The target is a thioredoxin domain-containing protein from Bacteroidales.

Target sequence: MKKVIFVLLFAAISGMTFAQKAETLVKTGMTVPDFEVKMFDGQTIQMKDLRGKVVLLNFWATWCPDCIRELARVQTDIIDRFQGKNFVFLPISRQDSYEKIKAFREKRGHTFPMGMDPDRKIYAQFATAIIPRNFIIDRDGKILYAGEGDDETSFQKLILEIEKALKTPASLKSE

Starting antibody Fv, numbered sequentially along each chain: VH: QVQLVQSGAEVKKPGASVKVSCKAFGYTFTTYSMHWVRQAPGQGLEWVGWISIAFDLANYAQKFQGRVTMTRDTSISTAYMELSRLRSDDTAVYYCARHDINILPFDIWGQGTMVTVSS VL: DIQMTQSPSSVSASVGDRVTIACRASESSGYEPNWYQQRPGKAPQLLIYAADKLASGVPSRFSGSGSGTDFTLTINSLQPEDFATYYCQQNYNNSWTFGGGTKLEIK

In silico complex, binder last:
Amino acid sequence: MKKVIFVLLFAAISGMTFAQKAETLVKTGMTVPDFEVKMFDGQTIQMKDLRGKVVLLNFWATWCPDCIRELARVQTDIIDRFQGKNFVFLPISRQDSYEKIKAFREKRGHTFPMGMDPDRKIYAQFATAIIPRNFIIDRDGKILYAGEGDDETSFQKLILEIEKALKTPASLKSE
Amino acid sequence: QVQLVQSGAEVKKPGASVKVSCKAFGYTFTTYSMHWVRQAPGQGLEWVGWISIAFDLANYAQKFQGRVTMTRDTSISTAYMELSRLRSDDTAVYYCARHDINILPFDIWGQGTMVTVSS
Amino acid sequence: DIQMTQSPSSVSASVGDRVTIACRASESSGYEPNWYQQRPGKAPQLLIYAADKLASGVPSRFSGSGSGTDFTLTINSLQPEDFATYYCQQNYNNSWTFGGGTKLEIK
């Protein structure tokens, strides 16, 4: 009787331990991890090559309804809004195959760039769980904002933080 | 109407530089990449390089590394290719071609710009 | 860098003929090739993408096939307007490589 209960509790606790805690592994003020991402169009981008630009780094997936809702407004409310500024939108789909990303983009008519992280190796440098996740990176590569969730308050904060970051010129050199 | 309109023909001396422009019409310039391809008289197509318009990042064919610069100006929907230290074997028609990220081919081409390098 | 070898370099054929153009990559890239048609004095035009998919407005007499390192473009029932030079193209490791071209002459 008691041995069976302890075995069940141990298995449940073990499962809960692996899935229970979501963490953001980077903090505001830190330099963004340098990573290489293969883009849907075949180009390879290094994060360090985006210095001089304000970057909205977005982690999402085709299987994430909240991500899809957020992504549906990005062209108008982010990309078009900041056109001609030193700003780039870098969405990265985690744990999606190329074929799933292709089918999704054809269905939704998306034309903006798309990074691919099918093995989760890029995402894992930023967080342990939960999408959507948004990071705003300043022109010097420092993280100004790290957030999760897709509510209207969070989305409006992204816009405000991008605007503030764009008013700050890049430093000529790091120490 | 979707089109790419290139700057006019250029005649240059060896050692000079040339900057060719490619203006986009009828589509959202920042959602496509731009390629540059050249064709010497009587010869085949030769890829020179490309630029991601969205990221302002360029990659060049090894042959042109150090002599070519690709840029863009999103305020006027225009891409540029500048080739320096010109020599007679750079004489060619230079094309811009857009790359549709979702289809991955060169679906629209500019009309070409003849660059002649002669003494 | 991948070498793209087209054969033949030129071919003469009659209206109504079937013509096949081969393109061989020196190694597999995992990327399926595109084919372009260039009429004399004109810019190239996309003909086929992803090895076998017809671009918009391309007649069904054109078809593409192949995989790995060996690809073909076939023109069934050659027409007078098919007089052009044809190029295959492949992307490998951020390098976009064209074949040497095949000039098709109609007699």

All structures and binding outcomes described here are computed predictions rather than measurements.

Trial 1 makes the edit heavy-chain N102→D in CDR-H3, and predicted binding is much weaker. The asparagine hydrogen-bonds to target R105 and the backbone of target H110. Aspartate might seem a natural partner for arginine, but it cannot donate a side-chain hydrogen bond, and its charge may be costly to bury. The variant cannot be placed reliably on the target, so this remains a guess. The starting Fv stays as the working design.

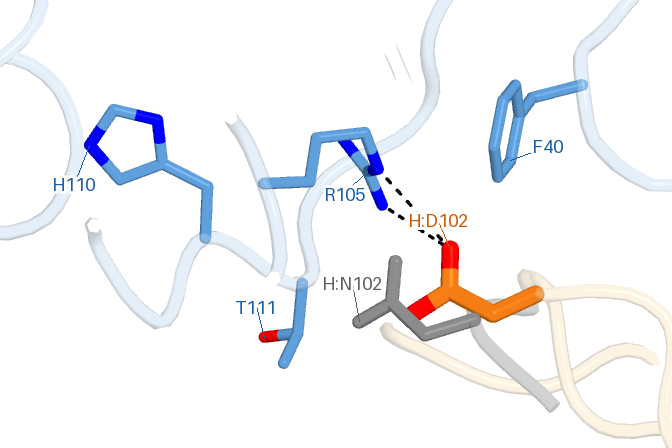
Heavy-chain N102→D, with the old side chain in gray, the new one in orange, and target F40, R105, H110 and T111 in blue. Each close-up shows one of several predicted models, with close polar atoms joined by dashes; the text goes by what most predictions agree on, which may be fewer bonds.

Trial 2 combines heavy-chain W50→F + F55→Y + L57→Y + N102→H. The result is far weaker predicted binding, and the set is dropped. In CDR-H2, W50 lies against target D41, G42 and Q43, while F55 and L57 share a hydrophobic patch around target I45 and L50. New hydroxyl groups may suit that patch poorly, but with N102 also changed and no dependable model of the complex, no single edit can be blamed.

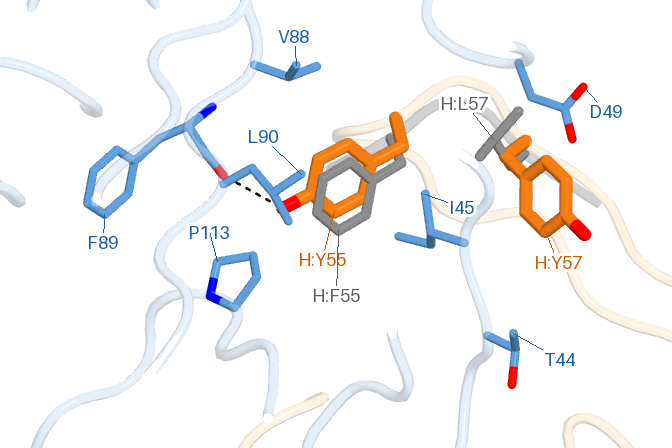
Heavy-chain F55→Y + L57→Y, with target residues including I45, D49, V88 and P113.

Trial 3, heavy-chain F55→L, gives stronger predicted binding. Phenylalanine touches target M39, I45, L50, V88, L90 and P113, whereas leucine keeps only P113, so the contacts do not explain the gain. Perhaps the smaller, more flexible side chain is easier to accommodate. L55 enters the working design.

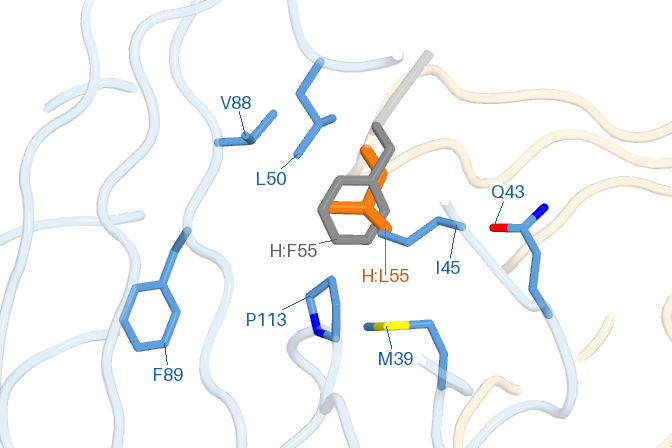
Heavy-chain F55→L among target M39, I45, L50, V88 and P113.

Trial 4 shortens the same side chain with heavy-chain L55→V, and predicted binding becomes much weaker. Leucine rests on target P113; the valine variant has no trustworthy binding geometry. Valine is shorter and branches next to the backbone, which suggests that reach or shape matters here as well as hydrophobicity. Leucine stays.

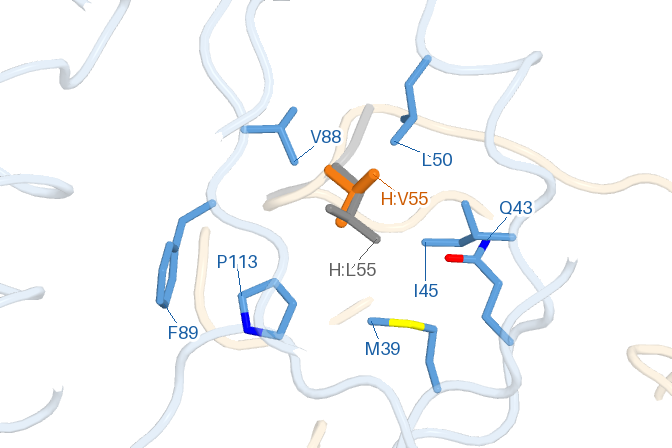
Heavy-chain L55→V, shown with target I45, L50, V88 and P113.

Trial 5 introduces heavy-chain L104→Q + P105→A together with light-chain A55→Q. Predicted binding is stronger, and all three are carried forward. In the working design, L104 of CDR-H3 has no persistent contact, whereas glutamine hydrogen-bonds to the backbone of target F40 and lies against target D41. An amide suits such polar surroundings and plausibly contributes. The other two positions make no lasting contact before or after, but indirect effects from them cannot be excluded.

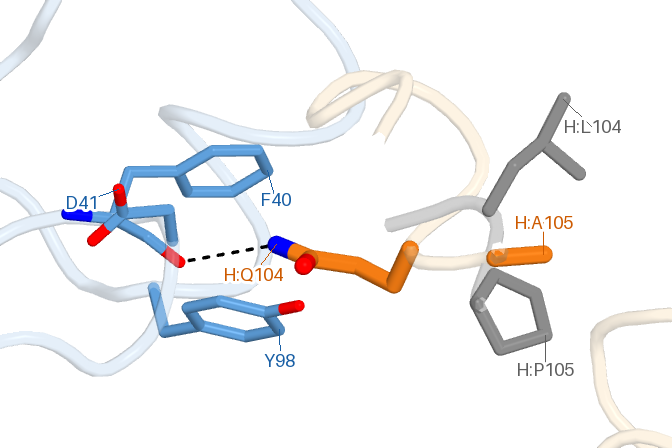
Heavy-chain L104→Q + P105→A, with target F40, D41 and Y98.

In trial 6, heavy-chain I53→P + H99→Y and light-chain N91→Q + N94→T make predicted binding far weaker. Beforehand, heavy-chain H99 sits against target D41, and I53 has no stable partner. In CDR-L3, N91 grazes target D41 and G42, while N94 meets target Q43 and hydrogen-bonds to the backbone of T44. Proline could distort CDR-H2, or larger side chains could crowd target D41, but the new complex is too uncertain to tell. None is kept.

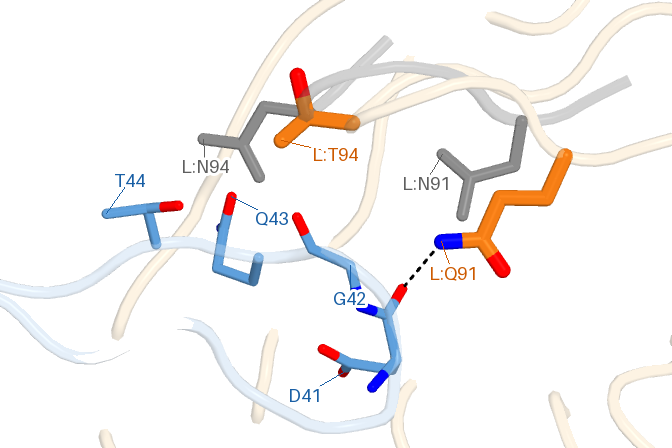
Light-chain N91→Q + N94→T beside target D41, G42, Q43 and T44.

Trial 7 joins heavy-chain L55→I to light-chain Y31→F + N94→L. Much weaker predicted binding follows, so the working design is unchanged. Heavy-chain residue 55 shifts from target V88 and P113 to I45, and nearby heavy-chain L57 loses target D49 and L50. On the light chain, residue 31 loses target Y98, and residue 94 touches target G42 and Q43 but gives up its hydrogen bond to T44. Both altered packing and the removal of polar groups may contribute.

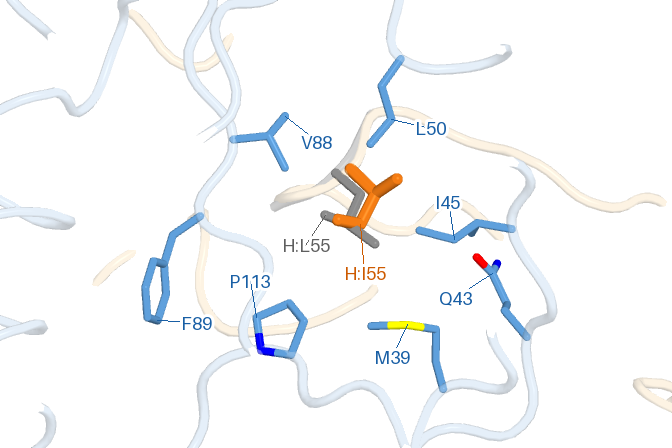
Heavy-chain L55→I, with target residues including I45, L50, V88 and P113.

Trial 8 tests light-chain G30→I in CDR-L1, and predicted binding is much stronger. Glycine makes no sustained contact, while isoleucine supplies a hydrophobic surface against target Y98. Hydrogen bonds also appear between heavy-chain N59 and target Q43, heavy-chain Q104 and target Y98, and light-chain Y31 and the backbone of target F40, although heavy-chain L55 loses target V88. The added side chain seems to help settle the wider interface, and it joins the working design.

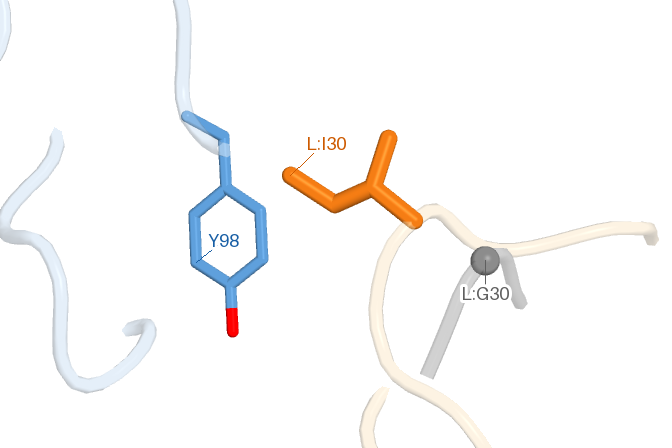
Light-chain G30→I and target Y98.

With heavy-chain W50→Y + H99→R and light-chain Y31→K, trial 9 yields far weaker predicted binding. Arginine forms a salt bridge with target D41, but tyrosine only brushes the stretch that tryptophan covered. Lysine keeps none of the contacts of light-chain Y31, which hydrogen-bonds to the backbone of target M39, F40 and G42 and leans on target D41, G42 and Y98. Heavy-chain hydrogen bonds to target Q43 disappear too. The new charge pair apparently cannot repay these losses, and the edits are discarded.

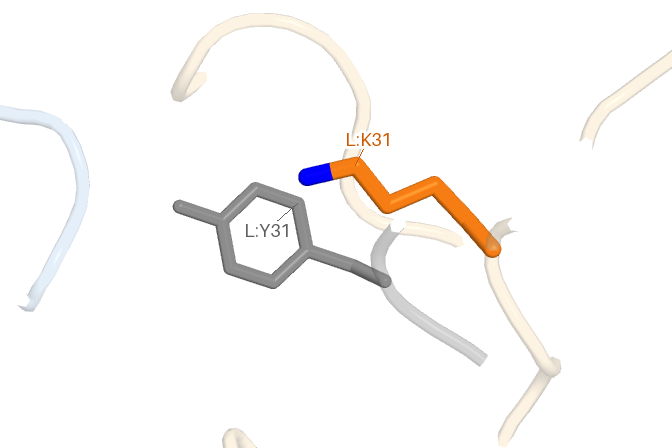
Light-chain Y31→K, with the old binder overlaid on the new pose and no target residue near enough to draw.

Trial 10, heavy-chain T31→Y in CDR-H1, leaves predicted binding about the same. Tyrosine preserves the contact with target T111 and also reaches target Q75. Touching more of the target brings no clear benefit here, and the edit is not adopted.

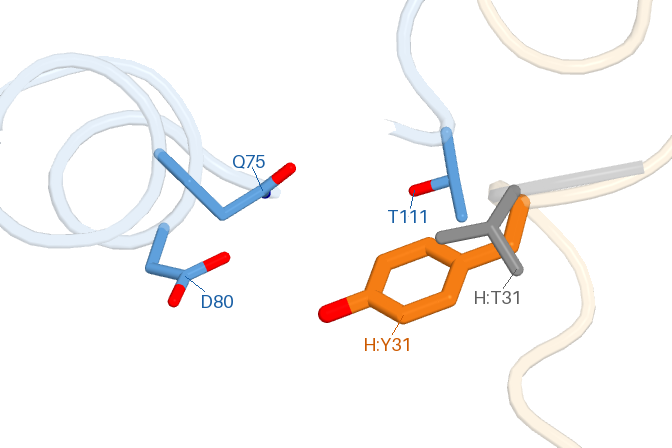
Heavy-chain T31→Y near target Q75, D80 and T111.

Trial 11 makes the edit heavy-chain N102→S. Predicted binding is essentially unchanged, and asparagine is retained. Serine loses the hydrogen bonds to target R105 and H110, while heavy-chain S33 gains one to target D41 and heavy-chain L55 regains target V88. The asparagine's bonds thus appear replaceable, which suggests that aspartate's penalty in trial 1 owes more to its charge than to lost bonds.

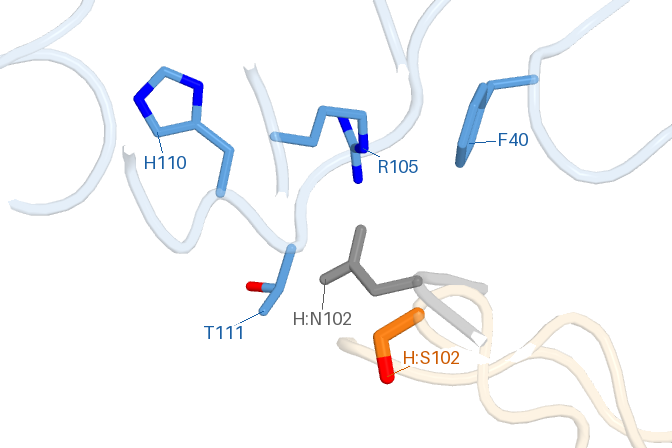
Heavy-chain N102→S, with target F40, R105, H110 and T111.

Trial 12 brings together heavy-chain T31→S + L57→I + A58→S + I101→S. Predicted binding is stronger, and the set passes into the working design. S31 adds a hydrogen bond to target T111. I57 still covers target I45, D49 and L50 but loses a backbone hydrogen bond to target Q43, and S58 has no lasting contact. S101 leaves target D41 for F40 and hydrogen-bonds to target R105, which heavy-chain N102 releases. Heavy-chain W50 also gains a hydrogen bond to target D41. Better polar pairing may underlie the gain, though no edit is tested alone.

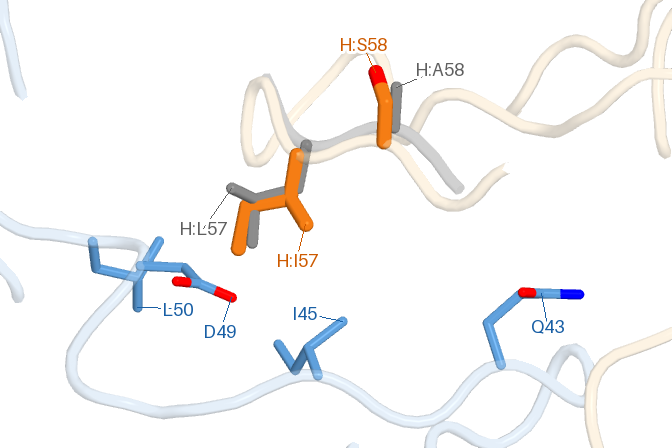
Heavy-chain L57→I + A58→S, with target Q43, I45, D49 and L50.

After heavy-chain Q104→W in trial 13, predicted binding is much weaker. Tryptophan keeps the hydrogen bond to the backbone of target F40 and presses against target F40, D41, G42 and Y98, but the hydrogen bond to Y98 is gone. Although neighboring CDR-H3 residues gain contacts, heavy-chain W50 loses its hold on target D41 and I45. The bulky ring probably makes room for itself at the expense of existing interactions. Glutamine stays.

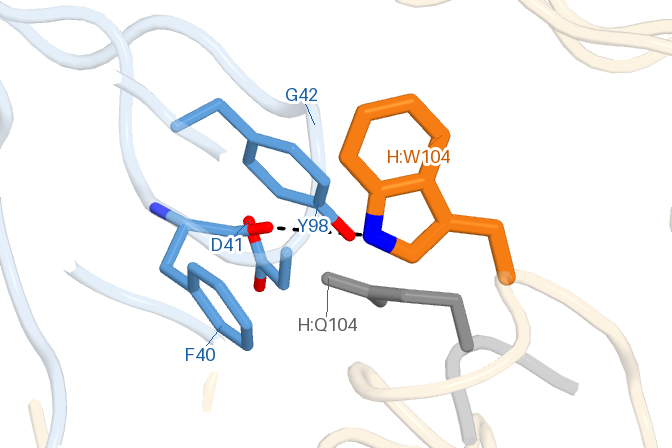
Heavy-chain Q104→W beside target F40, D41, G42 and Y98.

Trial 14 tries heavy-chain N59→T in CDR-H2, with little change in predicted binding. Threonine keeps the hydrogen bond to target Q43 but not the one to the backbone of target T44. Elsewhere, heavy-chain I57 and N102 gain hydrogen bonds while heavy-chain W50 and light-chain N94 lose them, and these shifts may cancel. The edit is not kept.

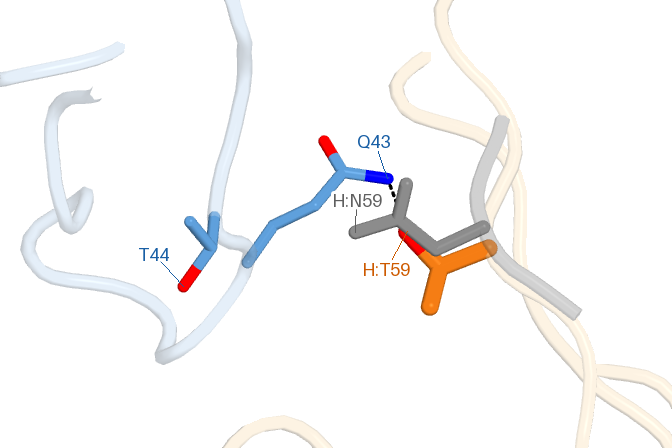
Heavy-chain N59→T, with target Q43 and T44.

The best design overall is the working design from trial 12, whose predicted binding is much stronger than that of the start. It carries heavy-chain T31→S + F55→L + L57→I + A58→S + I101→S + L104→Q + P105→A and light-chain G30→I + A55→Q.

Final sequence: VH: QVQLVQSGAEVKKPGASVKVSCKAFGYTFTSYSMHWVRQAPGQGLEWVGWISIALDISNYAQKFQGRVTMTRDTSISTAYMELSRLRSDDTAVYYCARHDSNIQAFDIWGQGTMVTVSS VL: DIQMTQSPSSVSASVGDRVTIACRASESSIYEPNWYQQRPGKAPQLLIYAADKLQSGVPSRFSGSGSGTDFTLTINSLQPEDFATYYCQQNYNNSWTFGGGTKLEIK

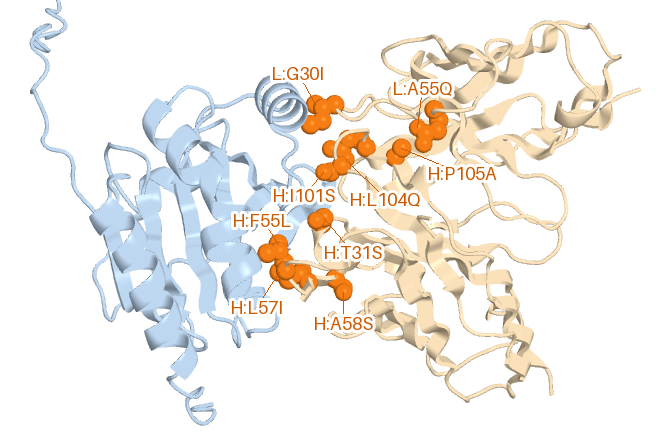
The whole final complex, with the target in pale blue, the binder in pale orange and the side chains that differ from the start as orange spheres.

The predictions favor a binder that surrounds target M39 through T44 with aromatic surfaces and neutral hydrogen-bonding groups, many directed at the backbone. Heavy-chain W50 and light-chain Y31 supply the large rings, supported by heavy-chain S33, H99 and Q104, light-chain N94, and asparagine or threonine at heavy-chain 59. A hydrophobic side chain against target Y98, as with light-chain I30, gives the clearest gain from a single edit.

Around target I45, L50, V88 and P113, the models favor leucine at heavy-chain 55 and an aliphatic residue at 57, with heavy-chain D56 pairing with target K53 alongside. Small polar residues at heavy-chain 31 and 101 fit near target T111 and R105, although 31 also accepts tyrosine.

The predictions argue against aspartate at heavy-chain 102, valine at 55 and tryptophan at 104. Replacing heavy-chain W50 or H99, or light-chain Y31 or N94, also looks risky, though that evidence comes only from combined edits. Extra contacts alone are a poor guide to predicted binding, so each edit is best judged by its effect on the whole interface.